**Supplementary Note: Sequential replacements in an 84-residue minibinder against a HEAT repeat domain-containing protein from Actinomycetes**

Target sequence, HEAT repeat domain-containing protein: MTSVSMQDVRRVLEPEEPDYAAMSELGTESLPHLRTLLQGDDQMLASKSAYAASLLEGDQGQDVILSAARSDDPVLRVAAASAAANLPGSSATDVLLGLAADEDAGVRKVALSSIPPDVPKELVSRLQDAAAEAEDGTQRQ
Starting binder sequence: DDDDDEEEEDEIISAIIKAKNIPELDKEPEDPKSSLSKKEIRKLMRMFIPKKPMLKLLKKARKKDYPPEIKKMIDAAIKYFEEN

Co-folded model of the target and the binder:
């Protein structure tokens, strides 16, 4: 009885404040369901799914997070930025490079707040510089 | 810095940094060029950073033998999540 159903995943994610500890117990068997929810019509559930993917072991959910990071919906891009803080530094950098220069100032701010500590300092500076240039070119800080 | 033991510590420190940085986002003035309001961003961040799992992780981390600066960040983060 170790199979993870879509209903198991939805039960964790549908509450307004999900108990994400339960996602770790469900494990990587939840990934197909998270991918489905990310592509679904429910914006909040999709954004929660992107974040939940970051709580799985290692970087197993990185593809879900990268898909959210490429979304036309800034809510999903914020979810991806927040999720990056839970990834190993190299995986986090892959997600954060575009988000730090995002057209939306809110997405950029969350991305800069989500840099894991194992990201090398030169990459942190690069992310900060990209955000500063995007802010100057598209929006006043 | 490819030490595997640091990955667990980095996860804890990443959680502390998020808990510290979220109040910093709230202090920013409303940015009219963002499609997301501060209220919407705060609501999303609360959905993504649930209090109970974060407190459990931070309290577990508090028991470890971290340097004083890290312990101070852990204590501040616990206080933030207990108050918010």
């Amino acid at each position: 009885m170790t199979s993870v159903s879509m209903q198991d995943v939805r039960r964790v994610l549908e509450p307004e404040e999900p108990d994400y500890a339960a996602m770790s117990e469900l494990g990587t068997e939840s990934l197909p369901h998270l991918r489905t929810l990310l592509q679904g019509d429910d914006q909040m559930l999709a954004s929660k799914s992107a974040y939940a993917a970051s709580l799985l072991e290692g970087d197993q959910g990185q593809d879900v997070i990268l898909s959210a990071a490429r979304s036309d919906d800034p809510v999903l891009r914020v979810a991806a930025a927040s999720a990056a803080a839970n990834l190993p530094g190299s995986s986090a950098t892959d997600v954060l490079l575009g988000l730090a220069a995002d057209e939306d100032a809110g997405v950029r701010k969350v991305a800069l707040s989500s840099i894991p500590p194992d990201v090398p300092k030169e990459l942190v500076s690069r992310l900060q510089d990209a955000a500063a240039e995007a802010e100057d070119g598209t929006q006043r800080q | 810095d490819d030490d595997d033991d640091e990955e667990e510590e980095d996860e804890i420190i990443s959680a502390i940094i998020k808990a510290k940085n979220i109040p910093e986002l709230d202090k920013e003035p409303e940015d009219p060029k963002s499609s997301l309001s501060k209220k919407e961003i705060r609501k999303l961040m609360r959905m993504f950073i649930p209090k109970k799992p974060m407190l459990k992780l931070l309290k577990k981390a508090r028991k470890k033998d971290y340097p004083p600066e890290i312990k101070k960040m852990i204590d501040a983060a616990i206080k933030y999540f207990e108050e918010n």

All structures and effects described here are computed by a structure prediction model, and none has been tested by experiment.

1. The first round takes the starting binder as the best design so far and makes the replacement E28D, in a binder loop. Following E28D, this binder is predicted to bind the target about as tightly as before, and the best design so far is unchanged. The model does not settle on a placement for either version, so no contact can be compared. Both side chains are acidic and differ by one carbon in length, which may be why so little changes.

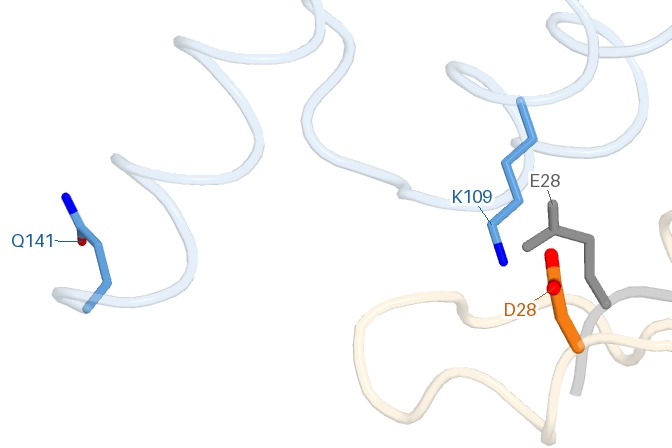
Close-up of E28D, with the old side chain in gray, the new one in orange and target residues K109 and Q141 in blue. Dashes in these pictures mark polar contacts in a single prediction; the text counts only contacts that most of the models share.

2. The next replacement is S35L, also in a loop. Under S35L, the predicted affinity of this binder hardly moves, and the best design so far stays in place. A small polar side chain becomes a larger greasy one, but with no reliable placement before or after, the model cannot show what either side chain meets on the target.

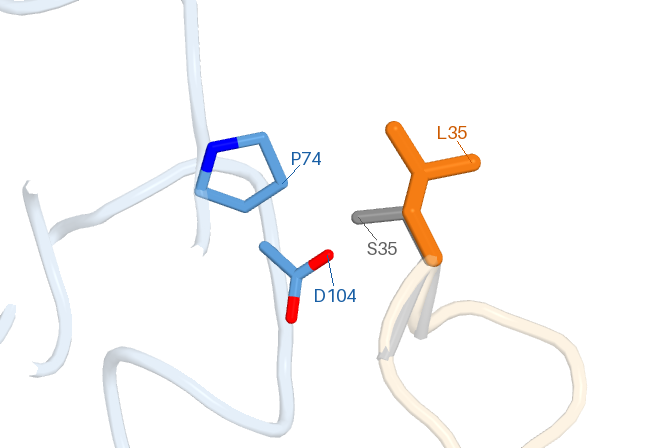
Close-up of S35L, with target residues P74 and D104 drawn.

3. This round combines I17P in helix 1 with L44P in helix 2. Tried together, I17P/L44P lowers binding to the target, per the model, and the pair is not carried forward. Neither version has a dependable placement, so contacts offer no explanation. Proline fits poorly inside a helix, so damage to the binder's own fold is a reasonable inference, though the pair does not show which proline matters more.

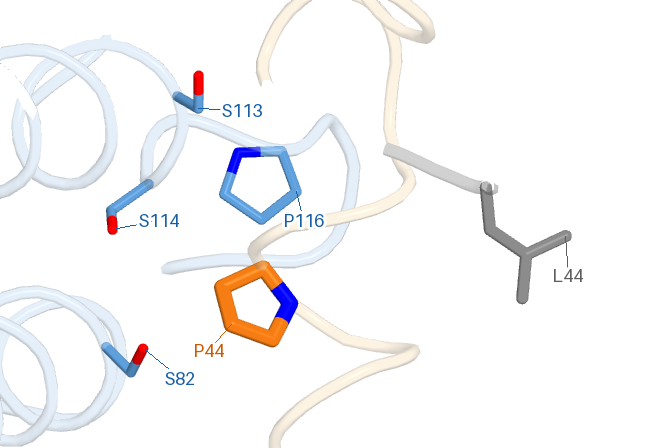
Close-up of L44P, with the old binder laid onto the new pose and target residues S82, S113, S114 and P116 drawn.

4. Round four makes the replacement S14A, near the start of helix 1. In the model, S14A renders the binder about as sticky toward the target as before, and the best design so far is kept. A14 has no lasting contact with the target, and S14 had no trustworthy placement to compare it with. The change removes one hydroxyl group, apparently at a position that matters little.

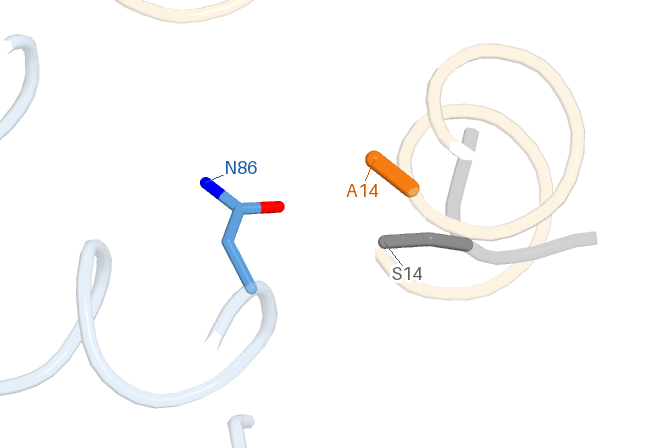
Close-up of S14A, with the old binder laid onto the new pose and target residue N86 drawn.

5. Here the replacement is I49H, in the loop after helix 2. Applied to the best design so far, I49H is predicted to favor binding by a large margin, and it becomes the new best design. I49 had no settled placement, whereas H49 lies against the target's Y51. A plausible inference is that the aromatic ring of histidine suits the aromatic ring of tyrosine better than isoleucine does.

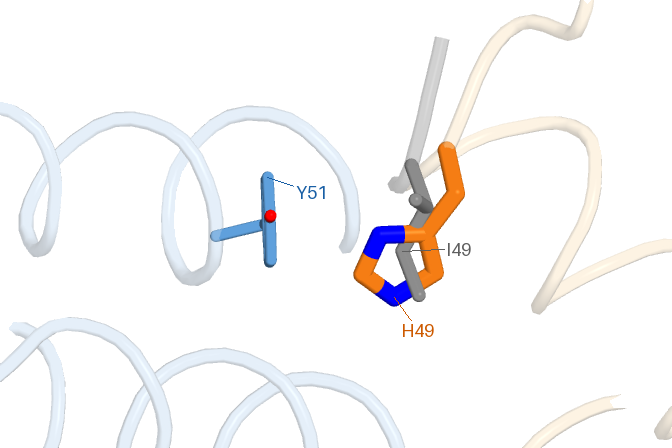
Close-up of I49H, with target residue Y51 drawn.

6. With H49 in place, the next replacement is N21R, in helix 1. Versus the best design so far, the N21R variant is probably much the weaker binder, and N21 is retained. The side chain of N21 hydrogen-bonds to the backbone of the target's S113 and rests against that residue. R21 reaches further, bonding to the backbone of S113, S114 and I115, while H49 gains a hydrogen bond to Y51. The contacts therefore grow in number and do not explain the loss.

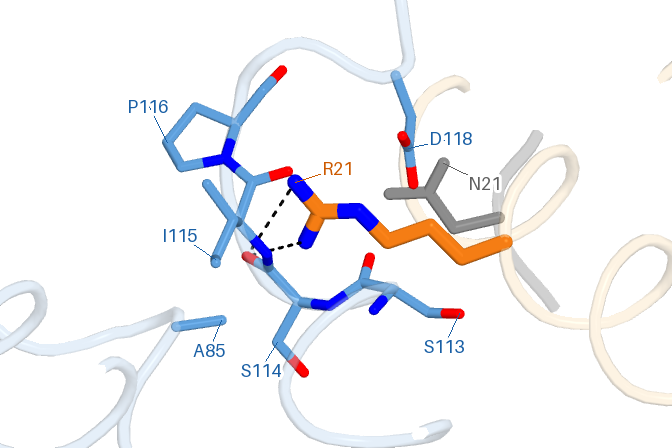
Close-up of N21R, with the old binder laid onto the new pose and target residues A85, S113, S114, I115, P116 and D118 drawn.

7. This round pairs P29Y, in a loop, with L44Y, in helix 2. Following P29Y/L44Y, this binder is predicted to bind the target far less tightly, so both original residues stay. P29 only grazes the target's K109, but L44 sits on a greasy patch formed by M44, V75 and V78. With both tyrosines present, the model loses its placement. The bulk and hydroxyl of Y44 may suit that patch poorly, but the pair leaves the shares of the two changes unresolved.

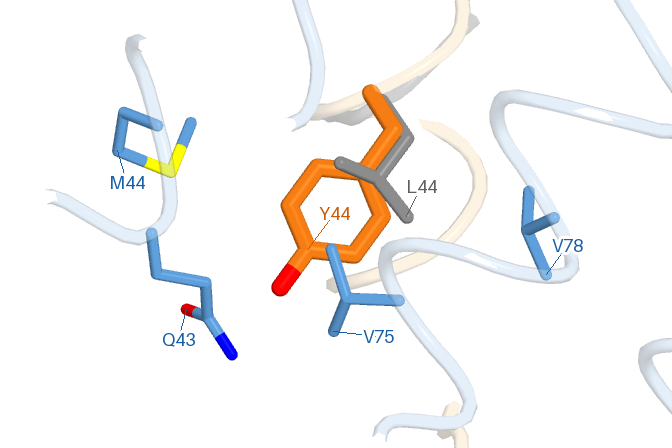
Close-up of L44Y, with target residues Q43, M44, V75 and V78 drawn.

8. Position 44 changes again, as L44D, together with P50G in the loop after helix 2. Under L44D/P50G, the predicted affinity of this binder moves sharply downward, and the best design so far is unchanged. L44 covers M44, V75 and V78, while P50 sits against E17 and Y20 of the target. Neither contact survives in a dependable placement. A charged aspartate is an unlikely partner for a greasy patch, although losing the proline side chain could contribute as well.

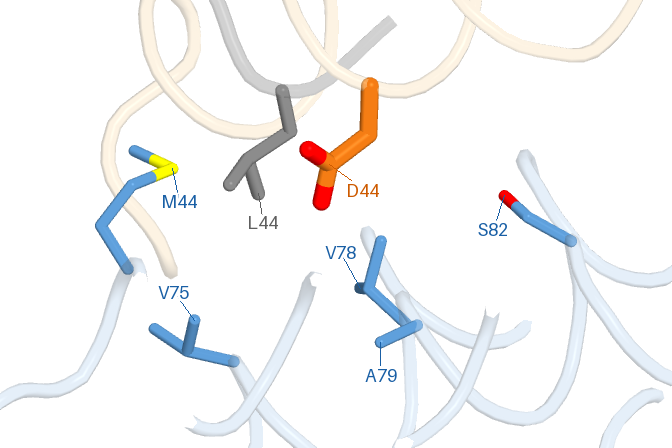
Close-up of L44D, with target residues M44, V75, V78, A79 and S82 drawn.

9. Two loop replacements come next, P29L and S35Y. Tried together, P29L/S35Y makes binding to the target drop steeply, per the model, and neither is kept. S35 hydrogen-bonds to the target's D104 through both its backbone and its side chain, while P29 merely brushes K109. Neither new side chain has a reliable placement. Tyrosine's much greater size may not fit where serine does, but the pair does not isolate that effect.

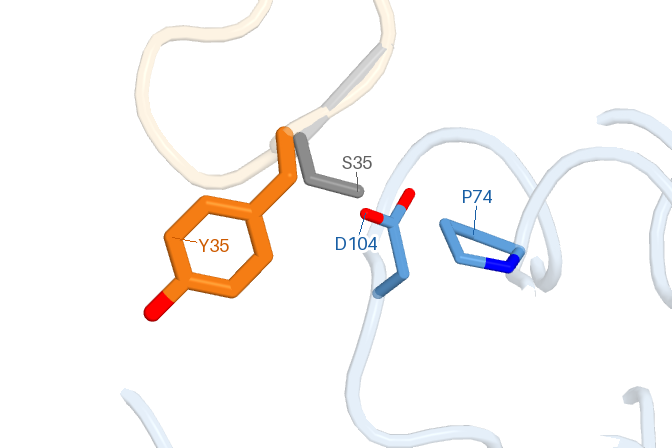
Close-up of S35Y, with target residues P74 and D104 drawn.

10. The round joins D31N, in a loop, with F48T, in helix 2. In the model, D31N/F48T renders the binder far less sticky toward the target, and the best design so far stands. D31 forms a salt bridge with the target's K109, although it also lies near the like-charged E135. F48 nestles among S47, Y51, A79 and S82. With the pair in place, no confident arrangement remains. One replacement removes a charge and the other a large aromatic surface, and their effects cannot be separated.

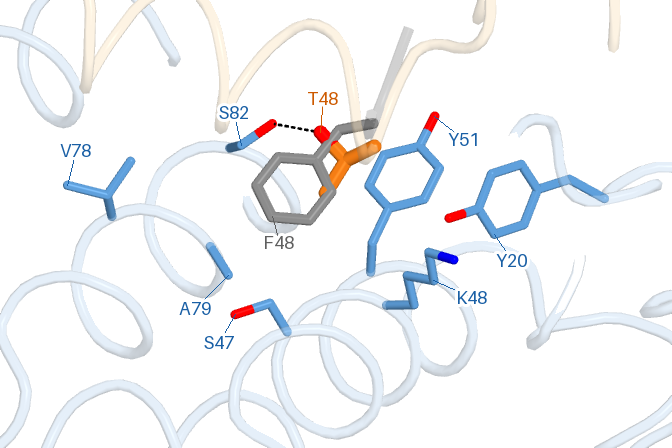
Close-up of F48T, with target residues Y20, S47, K48, Y51, V78, A79 and S82 drawn.

11. A single replacement follows in helix 1, L25I. Applied to the best design so far, L25I is predicted to disfavor binding, and L25 remains. L25 lies against K109, V110 and S113 of the target, whereas I25 keeps V110 and S113 but loses K109. The two side chains are equally greasy and have the same number of atoms, so the lost contact is only a tentative explanation.

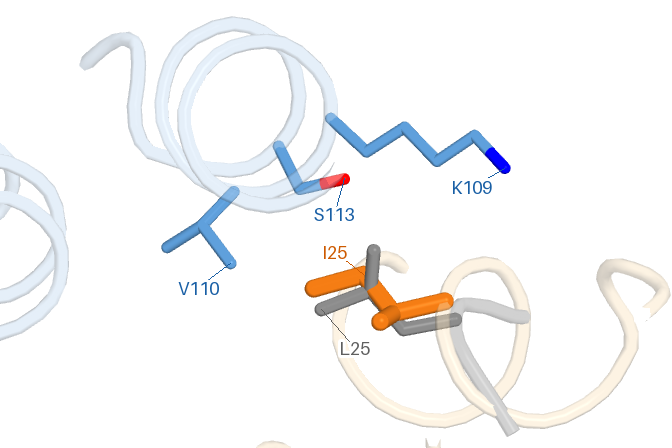
Close-up of L25I, with target residues K109, V110 and S113 drawn.

12. This round pairs P23V, in helix 1, with L36F, in a loop. Versus the best design so far, the P23V/L36F variant is probably much the stronger binder, and it becomes the new best design. Position 23 has no lasting target contact before or after. F36 covers the same P74, V75 and V78 as L36 did. Elsewhere, S35 now touches P74 and the backbone of K51 hydrogen-bonds to E17, while E28 loses its contact and salt bridge with K109 and S34 loses a hydrogen bond to D104. Phenylalanine's larger surface may suit the greasy patch, but the pair does not separate its effect from that of V23.

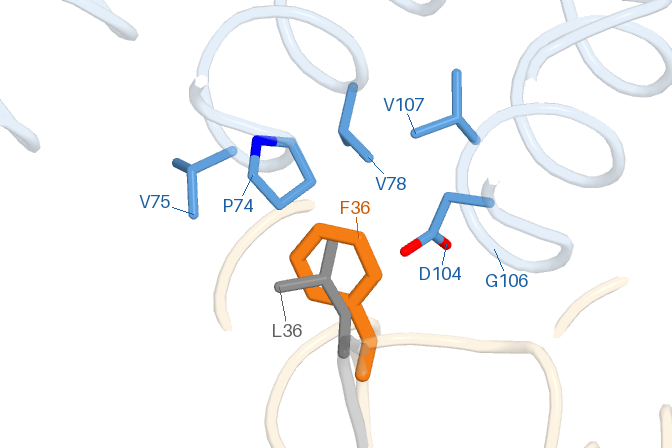
Close-up of L36F, with target residues P74, V75, V78, D104, G106 and V107 drawn.

13. The loop residue at 49 is revisited with H49L. Following H49L, this binder is predicted to bind the target far less tightly, so H49 stays. H49 rests against the target's Y51, which L49 scarcely reaches. New salt bridges, E28 with K109 and R46 with E17, do not make up for the change, and D31 loses its contact with A105. As with the earlier isoleucine, a greasy side chain without an aromatic ring appears to serve poorly beside Y51.

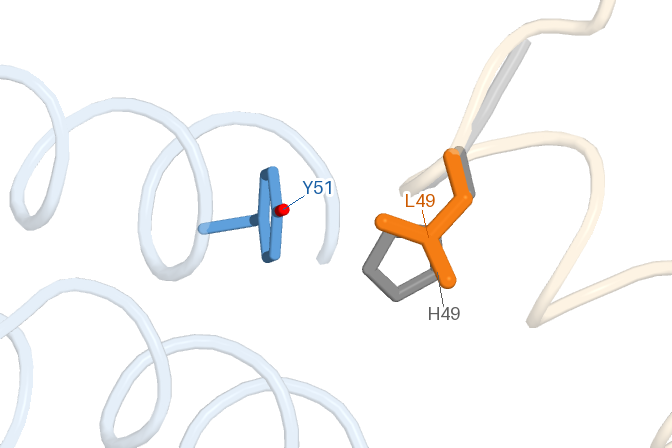
Close-up of H49L, with target residue Y51 drawn.

14. Round fourteen combines K18Y, in helix 1, with I41L, in helix 2. Under K18Y/I41L, the predicted affinity of this binder falls sharply, and the best design so far is retained. K18 hydrogen-bonds to the target's N86. Y18 instead bonds to the backbone of S82 and lies against S82 and A85. Position 41 makes only slight contact in either form, L44 gains contact with M44, and D31 loses A105. The local contacts are exchanged rather than simply lost, so they do not account for the size of the drop.

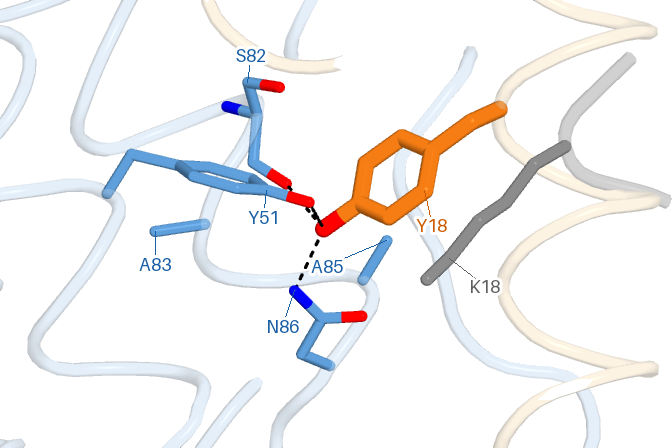
Close-up of K18Y, with target residues Y51, S82, A83, A85 and N86 drawn.

15. Another pair follows, K18N in helix 1 and M47L in helix 2. Tried together, K18N/M47L lowers binding to the target, per the model, and both original residues are kept. N18 only skims A85 and N86, without the hydrogen bond K18 makes to N86. L47 keeps its backbone hydrogen bond to Y20 and its contact with K48, but loses M44. The bond from the K51 backbone to E17 also disappears. Asparagine's shorter reach may explain the loss at N86, though not necessarily the whole outcome.

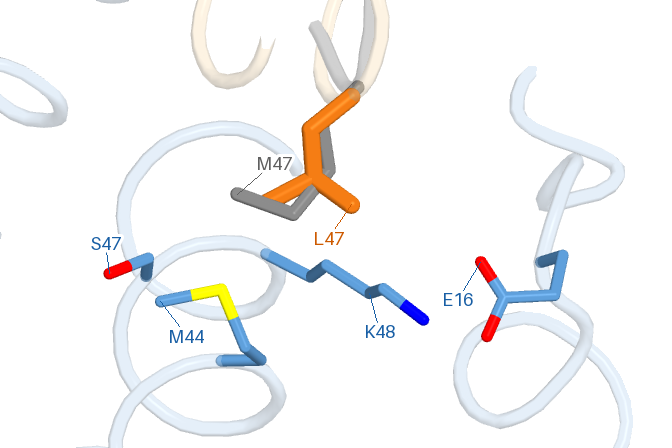
Close-up of M47L, with target residues E16, M44, S47 and K48 drawn.

16. Two neighbors in helix 2 change at once, L44N and M45E. In the model, L44N/M45E renders the binder far less sticky toward the target, and neither is carried forward. L44 sits against V78, which N44 hardly meets. M45 grazes V78, S82 and V110, while E45 gains a hydrogen bond to S82. Contacts from D31 to A105, K33 to the backbone of E135 and the K51 backbone to E17 are all lost. The likely difficulty is added polarity beside greasy target residues, though the pair hides each share.

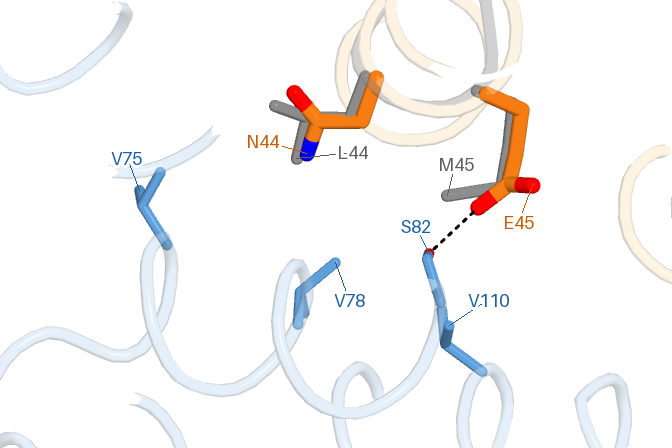
Close-up of M45E and L44N, with target residues V75, V78, S82 and V110 drawn.

17. L25I returns, now in the design carrying H49, V23 and F36. Applied to this best design so far, L25I is predicted to disfavor binding strongly, and L25 is kept. L25 touches K109, while I25 touches both K109 and S113, so the local contact does not shrink. E28 also gains contact with K109. However, D31 loses its salt bridge with K109, and K33 loses its hydrogen bond to the backbone of E135. Those losses may contribute, but why so modest a change in shape should bring them about is not clear.

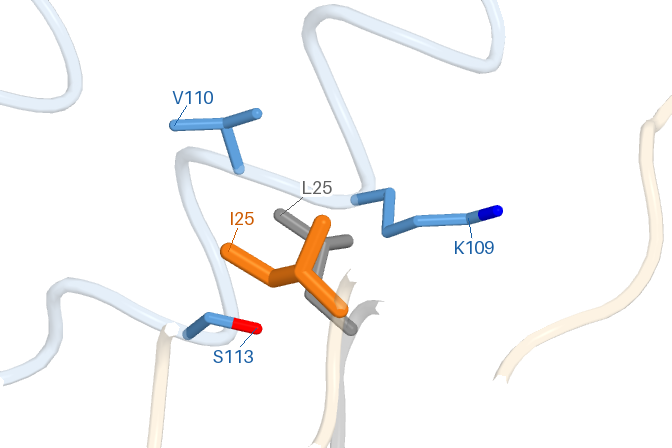
Close-up of L25I, with target residues K109, V110 and S113 drawn.

The best design overall is the one from round 12, which carries I49H, P23V and L36F and is predicted to bind far better than the starting binder.

Final binder sequence: DDDDDEEEEDEIISAIIKAKNIVELDKEPEDPKSSFSKKEIRKLMRMFHPKKPMLKLLKKARKKDYPPEIKKMIDAAIKYFEEN

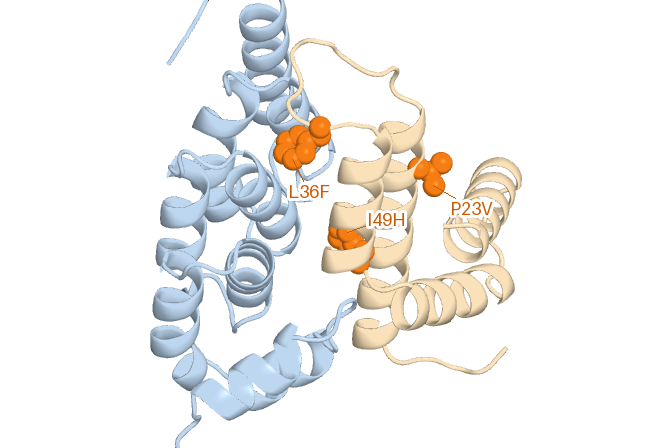
The whole final complex, with the target in pale blue, the binder in pale orange and the side chains that differ from the start shown as orange spheres.

What this target wants from a binder, as far as the predictions go, is a greasy and aromatic core framed by polar contacts. At binder position 49, histidine beside the target's Y51 is the clearest preference, since isoleucine and leucine both fare far worse in single replacements. Position 44 favors leucine near V78: proline, tyrosine, aspartate and asparagine all accompany losses, though always alongside a second change. Phenylalanine at 36 suits P74, V75 and V78, but its benefit is not separated from that of V23. F48 fills a pocket formed by S47, Y51, A79 and S82, and its one replacement, also in a pair, accompanies a large loss.

Around this core, the predictions favor keeping asparagine at 21 for the backbone of S113, and leucine at 25, where isoleucine does worse in both backgrounds. An acidic residue at 31 can pair with K109, S35 can bond to D104, and K18 can reach N86, though the support for these three comes from paired changes or from contacts alone. The predictions advise against charged or polar groups on the patch around V78, and against judging a replacement by its number of contacts, since N21R gains contacts and still fares far worse.